Engineer: The target is DNA polymerase subunit beta from the Terrabacteria group, possibly a single domain of it.

Target sequence: MQDIQPVKTQIPIDYKKIIEFCQRWQIAELALFGSVLRDDFQLDSSDIDVLVVFADEVKNTIEDLLDMEDELKTIFGRDVDLVERRIIEQSRNYLRRQAILNSAKAIYATP

Starting nanobody (VHH) sequence: EVQLLESGGGEVQPGGSLRLSCAASGFTFSLAAMSWYRQAPGKQREWVSTISRHGNVEYAESVKGRFTISRDNAKNTLYLQMSSLRAEDTAVYYCATVDPYFPPSKDPDFLDYWGQGTLVTVKP

Backbone model:
Amino acid sequence: MQDIQPVKTQIPIDYKKIIEFCQRWQIAELALFGSVLRDDFQLDSSDIDVLVVFADEVKNTIEDLLDMEDELKTIFGRDVDLVERRIIEQSRNYLRRQAILNSAKAIYATP
Amino acid sequence: EVQLLESGGGEVQPGGSLRLSCAASGFTFSLAAMSWYRQAPGKQREWVSTISRHGNVEYAESVKGRFTISRDNAKNTLYLQMSSLRAEDTAVYYCATVDPYFPPSKDPDFLDYWGQGTLVTVKP
């Protein structure tokens, strides 16, 4: 397990499954953001917002990203919105870009 | 070009119902979270409801149990079924969205695209 401090979230996290998932998909960093880190998370209805950075030179199709969301749904027990960090960094919406990047909490990272 | 066109507003008696529609074009509707907002005269725009691309719904406490958000991905249309309407529901209602891969937000500053709005008036 990488030396990532447990993050206070509104749902339990299976870190062992997250590590296995990230290793299979060659993910360098996986972070949570959005309502799962806040008190306005709705346990019955809210999706999990996940931010990822892939290892260098990794290329994924849209189908790969949808498969990753399906696997993460099994791990978290609810729907997941998977977003690449590079897409957020390219966003024209400065306020959202800053809010996401400043609030995201990594739960997995490679050294 | 993203376009959002609301319709279905009008005058209604207290306790009545209306169904709002939002026709969307210029983006992949099925991949976008869609939201309704409203703005009463002299007030700030407030979040009403959001439906995720996965179909999960959230409501503001003030409308919970009275309003139902839904979407028809085949028709690129967002809906808001409003029932048990009250005078305080009088507002211009806006359809709004974010770029397709981004999660929904209750903060209007995080939304990328807005419709022109449709007026709902609940008679006193």

Analyst: All structures and binding outcomes here are predictions from modeled complexes, not measurements.

Engineer: Numbering each chain sequentially, the first step puts V57L in the binder's CDR2 loop and F110K in its CDR3 loop. What happens?

Analyst: Predicted affinity is lower, so the start remains the working design. One mutation enlarges an aliphatic side chain, and the other trades an aromatic ring for a positive charge. Neither design can be placed reliably on the target, so contacts cannot explain the drop.

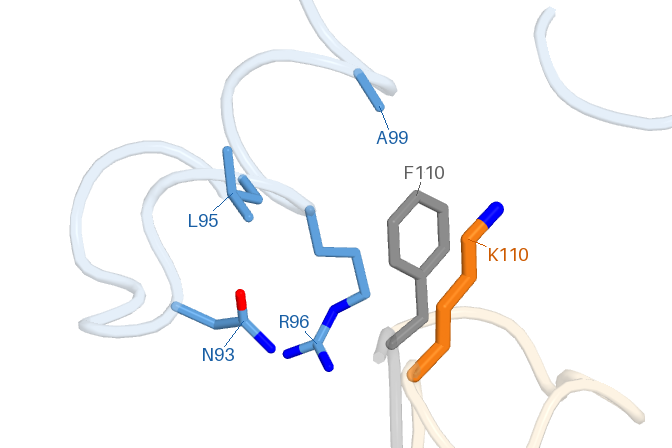
Binder mutation F110K, with the old side chain in gray, the new one in orange, and target N93, L95, R96 and A99 in blue. Each close-up shows one of several predicted models, with close polar atoms joined by dashes; the text follows the consensus of the predictions, so the two can differ.

Engineer: What about F102W with L111Y, both in CDR3?

Analyst: The pair is predicted to be harmless but no help, and is not kept. Both positions gain aromatic bulk, yet the binding pose remains uncertain.

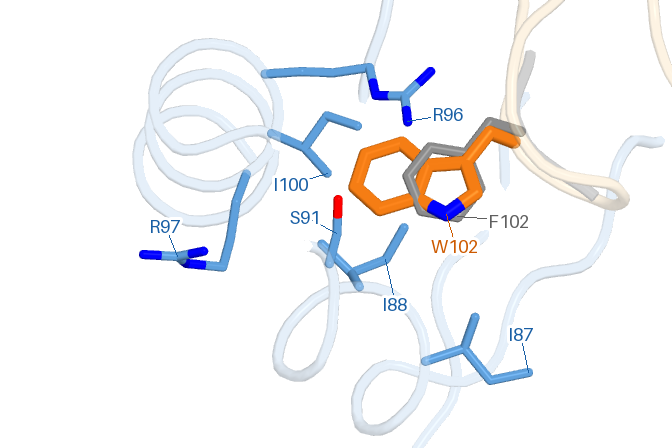
Binder mutation F102W with target I87, I88, S91 and R96.

Engineer: And E58D in CDR2 with F102L?

Analyst: This variant outperforms the start in silico and becomes the working design. A credible pose emerges, in which binder D58 grazes target Q42, and binder L102 lightly meets target V83, I87, I88 and R96. Leucine suits that largely hydrophobic patch, but such faint contacts do not reveal which mutation helps.

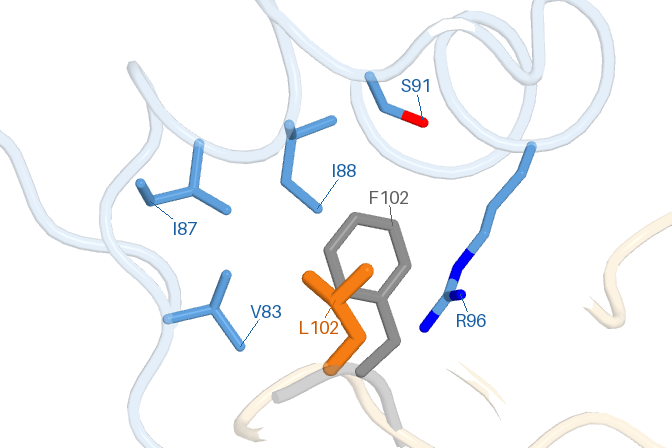
Binder mutation F102L with target V83, I87, I88 and R96.

Engineer: How do H54Y and V57I fare in CDR2?

Analyst: They are predicted to be harmful and are dropped. Binder H54 rests against target D79 and hydrogen-bonds to target D81 and the V80 backbone, while binder V57 only brushes target S45. The variant has no dependable pose. Tyrosine may be too long to reproduce histidine's hydrogen bonds, though V57I could contribute.

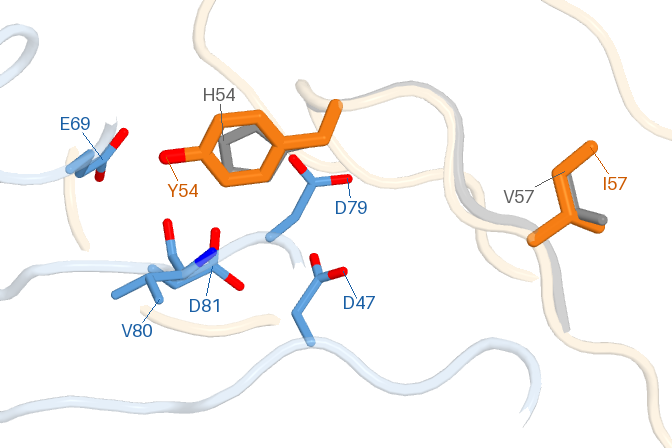
Binder mutations H54Y and V57I, laid onto the earlier design's pose, with target D47, E69, D79, V80 and D81.

Engineer: What does L111Q do alone?

Analyst: Predicted affinity is higher, and Q111 joins the working design. Like the leucine, it only skims target N93. The gains lie elsewhere: binder P103 now packs against target D49, and binder Y113 against target R92. A polar residue here may help CDR3 settle, so the benefit looks indirect.

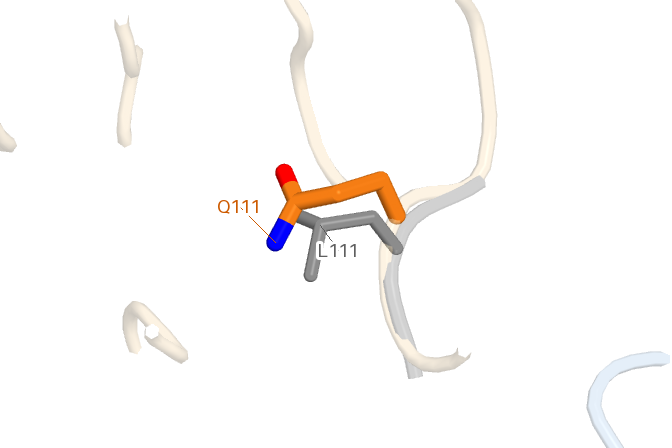
Binder mutation L111Q, with no target residue close enough to be drawn.

Engineer: Suppose S52D in CDR2 comes with F110V.

Analyst: That underperforms the working design in silico. Binder S52 just reaches target D47, whereas aspartate puts a negative charge near both D47 and D79. Binder F110 lies against target L95, R96 and A99, with backbone hydrogen bonds to N93 and R96; valine keeps only the R96 packing. The pose shifts, bringing binder L31, D99 and Y101 against target I62, S91 and I87, respectively. Meanwhile, binder P103 loses target D49, and binder D109 loses target N93 and L95. Charge repulsion and the missing ring could both matter.

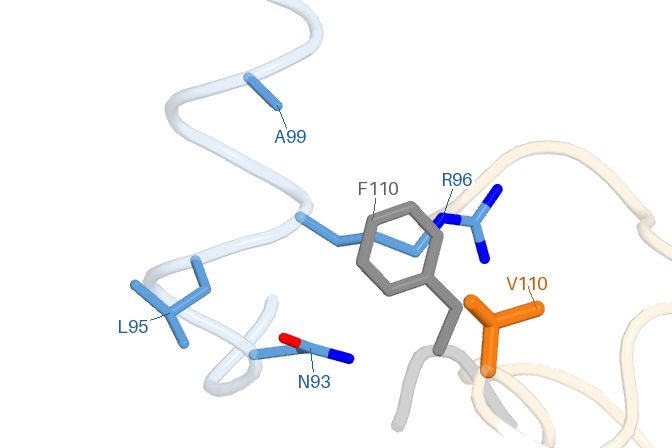
Binder mutation F110V with target N93, L95, R96 and A99.

Engineer: What about R53N in CDR2 with F110Q?

Analyst: Predicted affinity is far lower, and no reliable pose remains. Binder R53 forms salt bridges with target E69 and D81, which a short, neutral asparagine cannot do. Glutamine also replaces the ring that covers target L95, R96 and A99. Either loss might account for the drop.

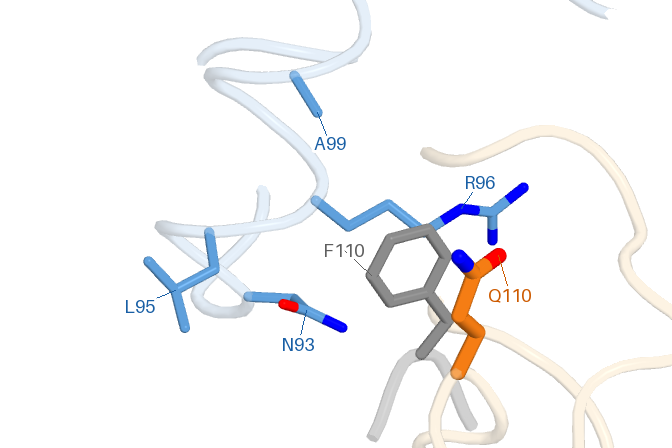
Binder mutation F110Q with target N93, L95, R96 and A99.

Engineer: And if R53N is paired with L31I in CDR1?

Analyst: This is predicted to be very harmful, again leaving the pose unresolved. Binder L31 has no consistent target contact, and isoleucine is a conservative replacement. Losing the salt bridges of binder R53 is therefore the likelier cause, although R53N is not isolated.

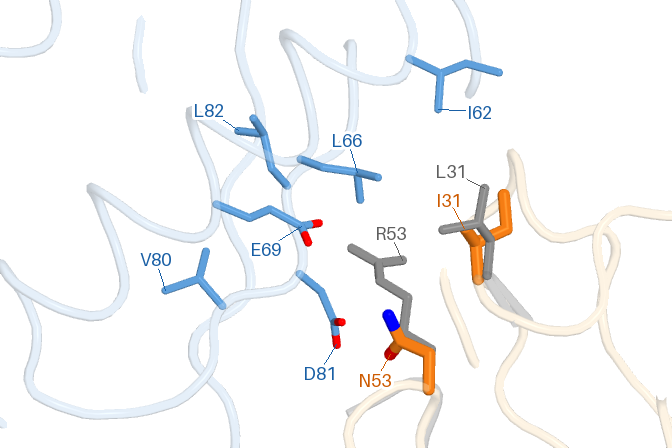
Binder mutations R53N and L31I, laid onto the earlier design's pose, with target I62, L66, E69 and D81.

Engineer: How does H54Y do alongside D109N in CDR3?

Analyst: The variant underperforms in silico and is set aside. In the working design, binder D109 has a backbone hydrogen bond with target N93 and leans on L95; the variant cannot be placed with confidence. Both pairs containing H54Y fall behind, suggesting that histidine better fits target D79, V80 and D81.

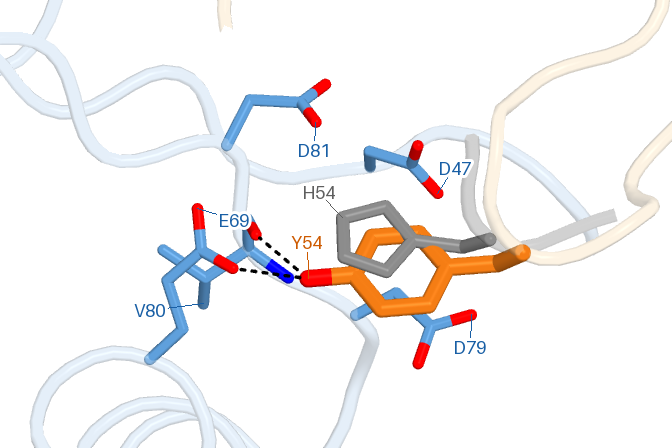
Binder mutation H54Y with target D47, E69, D79, V80 and D81.

Engineer: What follows from P103N in CDR3?

Analyst: Predicted affinity is much lower. Binder P103 nestles against target F33, D49 and D81, and with asparagine the pose becomes uncertain. Proline offers a compact nonpolar surface and restricts the backbone, so the mutation may cost both packing and loop shape.

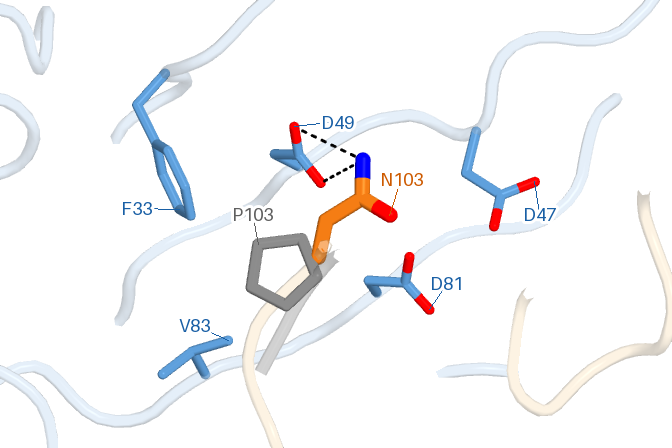
Binder mutation P103N with target F33, D49 and D81.

Engineer: What about Y101L with L102F, which restores the starting phenylalanine?

Analyst: The pair outperforms in silico by a wide margin, and both mutations enter the working design. Binder L102 packs only against target R96, while phenylalanine also engages I87 and I88. Binder Y101 rests on target I62 and L65, whereas leucine lightly touches I62, L66, L82 and V83. Binder Y113 loses its hydrogen bond and packing with target R92. Broader hydrophobic coverage by the phenylalanine is a plausible reason for the gain, but neither mutation can take sole credit.

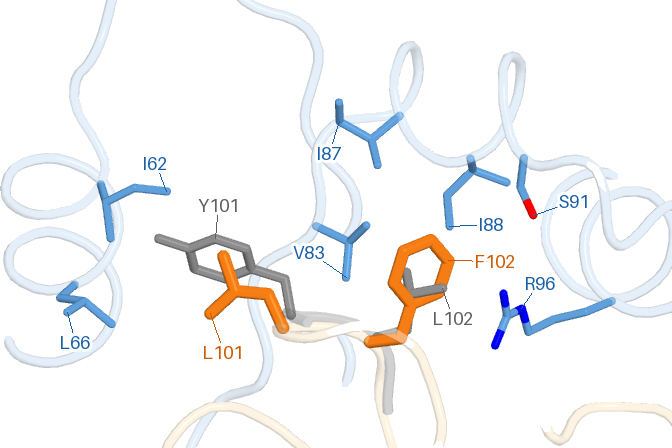
Binder mutations L102F and Y101L with target I62, L66, V83, I87, I88 and R96.

Engineer: How does S52D behave by itself?

Analyst: It is predicted to be harmful, so serine stays. A glancing contact with target D47 becomes a close approach between negative charges. With no other mutation involved, repulsion is the natural inference, and it fits the earlier S52D step too.

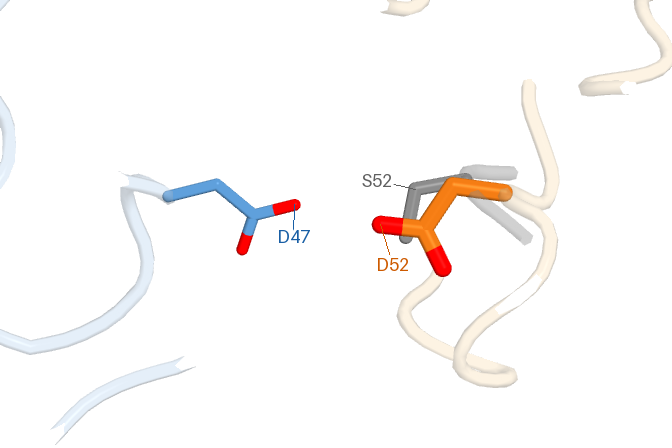
Binder mutation S52D with target D47.

Engineer: And P104L in CDR3?

Analyst: It underperforms badly in silico. Proline and leucine both merely graze target D81, so the direct contact explains little. However, binder P103 loses its packing against target D49 and D81, while binder F102 picks up target S91. Binder P104 probably holds the loop in a shape that seats its neighbor.

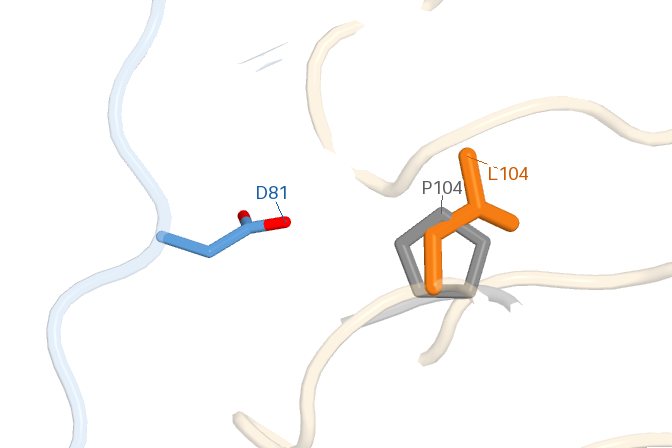
Binder mutation P104L with target D81.

Engineer: What do D99T and L101M do in CDR3?

Analyst: Predicted affinity is about the same, and the working design stands. Binder residue 99 hardly reaches target R96 in either form. Methionine turns the light contacts of binder L101 into packing against target L66, a reasonable hydrophobic match that brings no net gain in this pair.

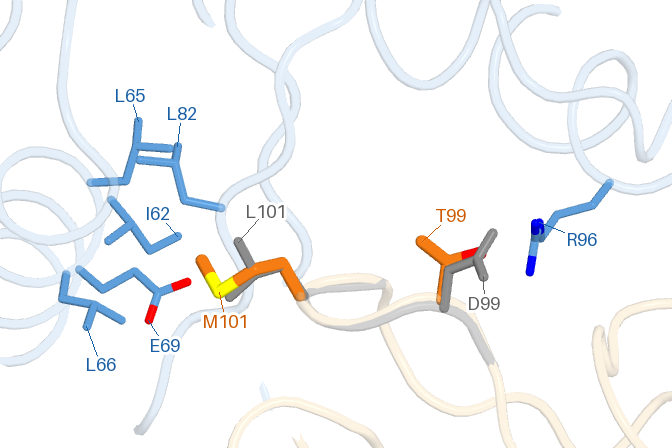
Binder mutations L101M and D99T with target I62, L66, L82 and R96.

Engineer: What about D112G, further along that loop?

Analyst: The mutation is predicted to be strongly harmful. Binder D112 forms a salt bridge with target R96, while glycine makes no lasting contact. Binder D109 also loses target L95, and binder F110 loses its backbone hydrogen bond with target R96 and its packing against A99. A new backbone hydrogen bond between binder P103 and target R96 apparently cannot compensate. The salt bridge may anchor this stretch, and glycine's flexibility could loosen it further.

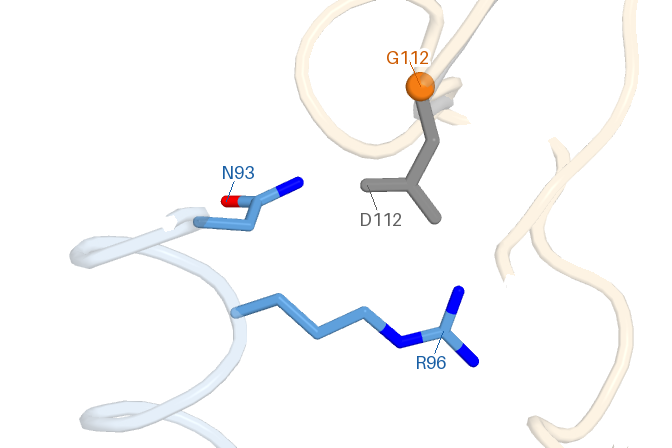
Binder mutation D112G with target N93 and R96.

Engineer: How does N56H fare in CDR2?

Analyst: It performs on a par with the working design in silico and is not adopted. Asparagine and histidine both hydrogen-bond to target D47 and D79, which suggests that either donor can serve these carboxylates.

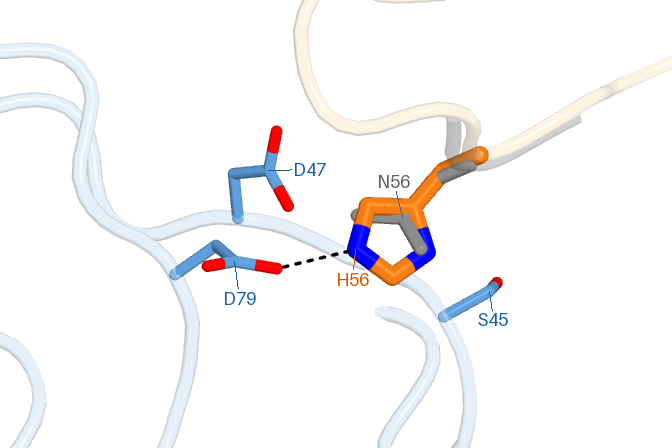
Binder mutation N56H with target S45, D47 and D79.

Engineer: And R53E together with F102L?

Analyst: Predicted affinity is far lower, with no trustworthy pose. Glutamate reverses the charge that pairs with target E69 and D81, and leucine removes the ring lying against target I87, I88 and R96. Earlier working designs hold a pose with binder L102, so the charge reversal is the stronger suspect, though both may contribute.

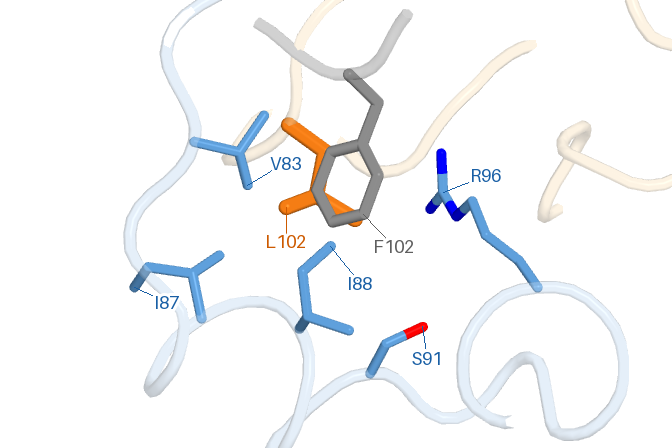
Binder mutation F102L with target V83, I87, I88, S91 and R96.

Engineer: What does D109R do?

Analyst: It is predicted to be harmless, without a gain, so aspartate stays. Arginine keeps the backbone hydrogen bond with target N93 and the packing against L95, while binder F102 adds contact with target S91. Neither interaction at binder position 109 requires a particular charge, which may explain the tolerance.

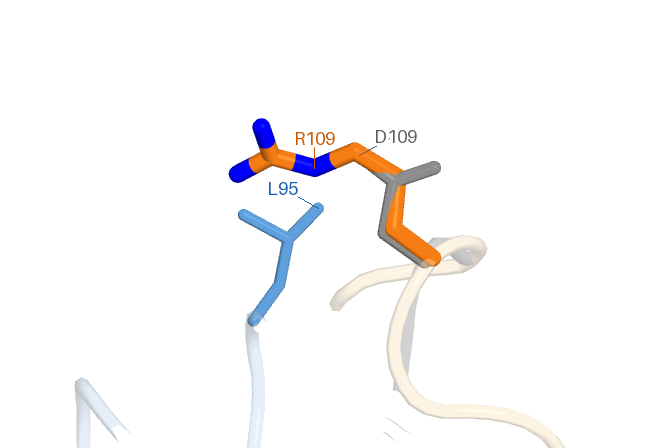
Binder mutation D109R with target L95.

Engineer: Which design ranks best overall?

Analyst: The one carrying E58D, Y101L and L111Q, with position 102 back at phenylalanine. Its predicted affinity is far higher than the start's, and its modeled interface is moderately confident.

Its sequence is: EVQLLESGGGEVQPGGSLRLSCAASGFTFSLAAMSWYRQAPGKQREWVSTISRHGNVDYAESVKGRFTISRDNAKNTLYLQMSSLRAEDTAVYYCATVDPLFPPSKDPDFQDYWGQGTLVTVKP

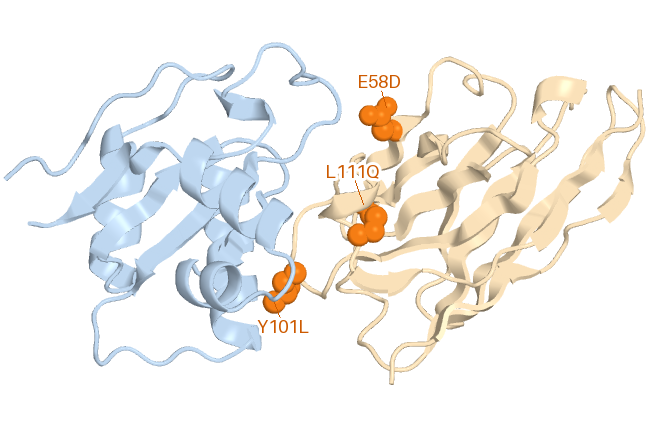
The whole final complex, with the target in pale blue, the binder in pale orange and the side chains that differ from the start as orange spheres.

Engineer: What does this target want from a binder?

Analyst: The predictions favor a CDR2 that meets the target's acidic patch with positive charge and hydrogen-bond donors. Binder R53 bridges to target E69 and D81, binder H54 bonds to target V80 and D81, and asparagine or histidine at binder position 56 serves target D47 and D79.

In CDR3, they favor hydrophobic rings and a constrained loop. Binder F102 covers target I87, I88 and R96, and binder F110 covers target L95, R96 and A99. Binder P103 sits against target F33, D49 and D81, apparently supported by the adjacent proline, while binder D112 supplies a negative charge for target R96. Binder position 109 contacts target N93 and L95 as either aspartate or arginine.

The clearest things to avoid in the binder are aspartate at 52 and the loss of P103, P104 or D112, since single mutations there lower predicted affinity. Replacing R53, H54 or F110 also looks unfavorable, though that evidence comes only from paired mutations.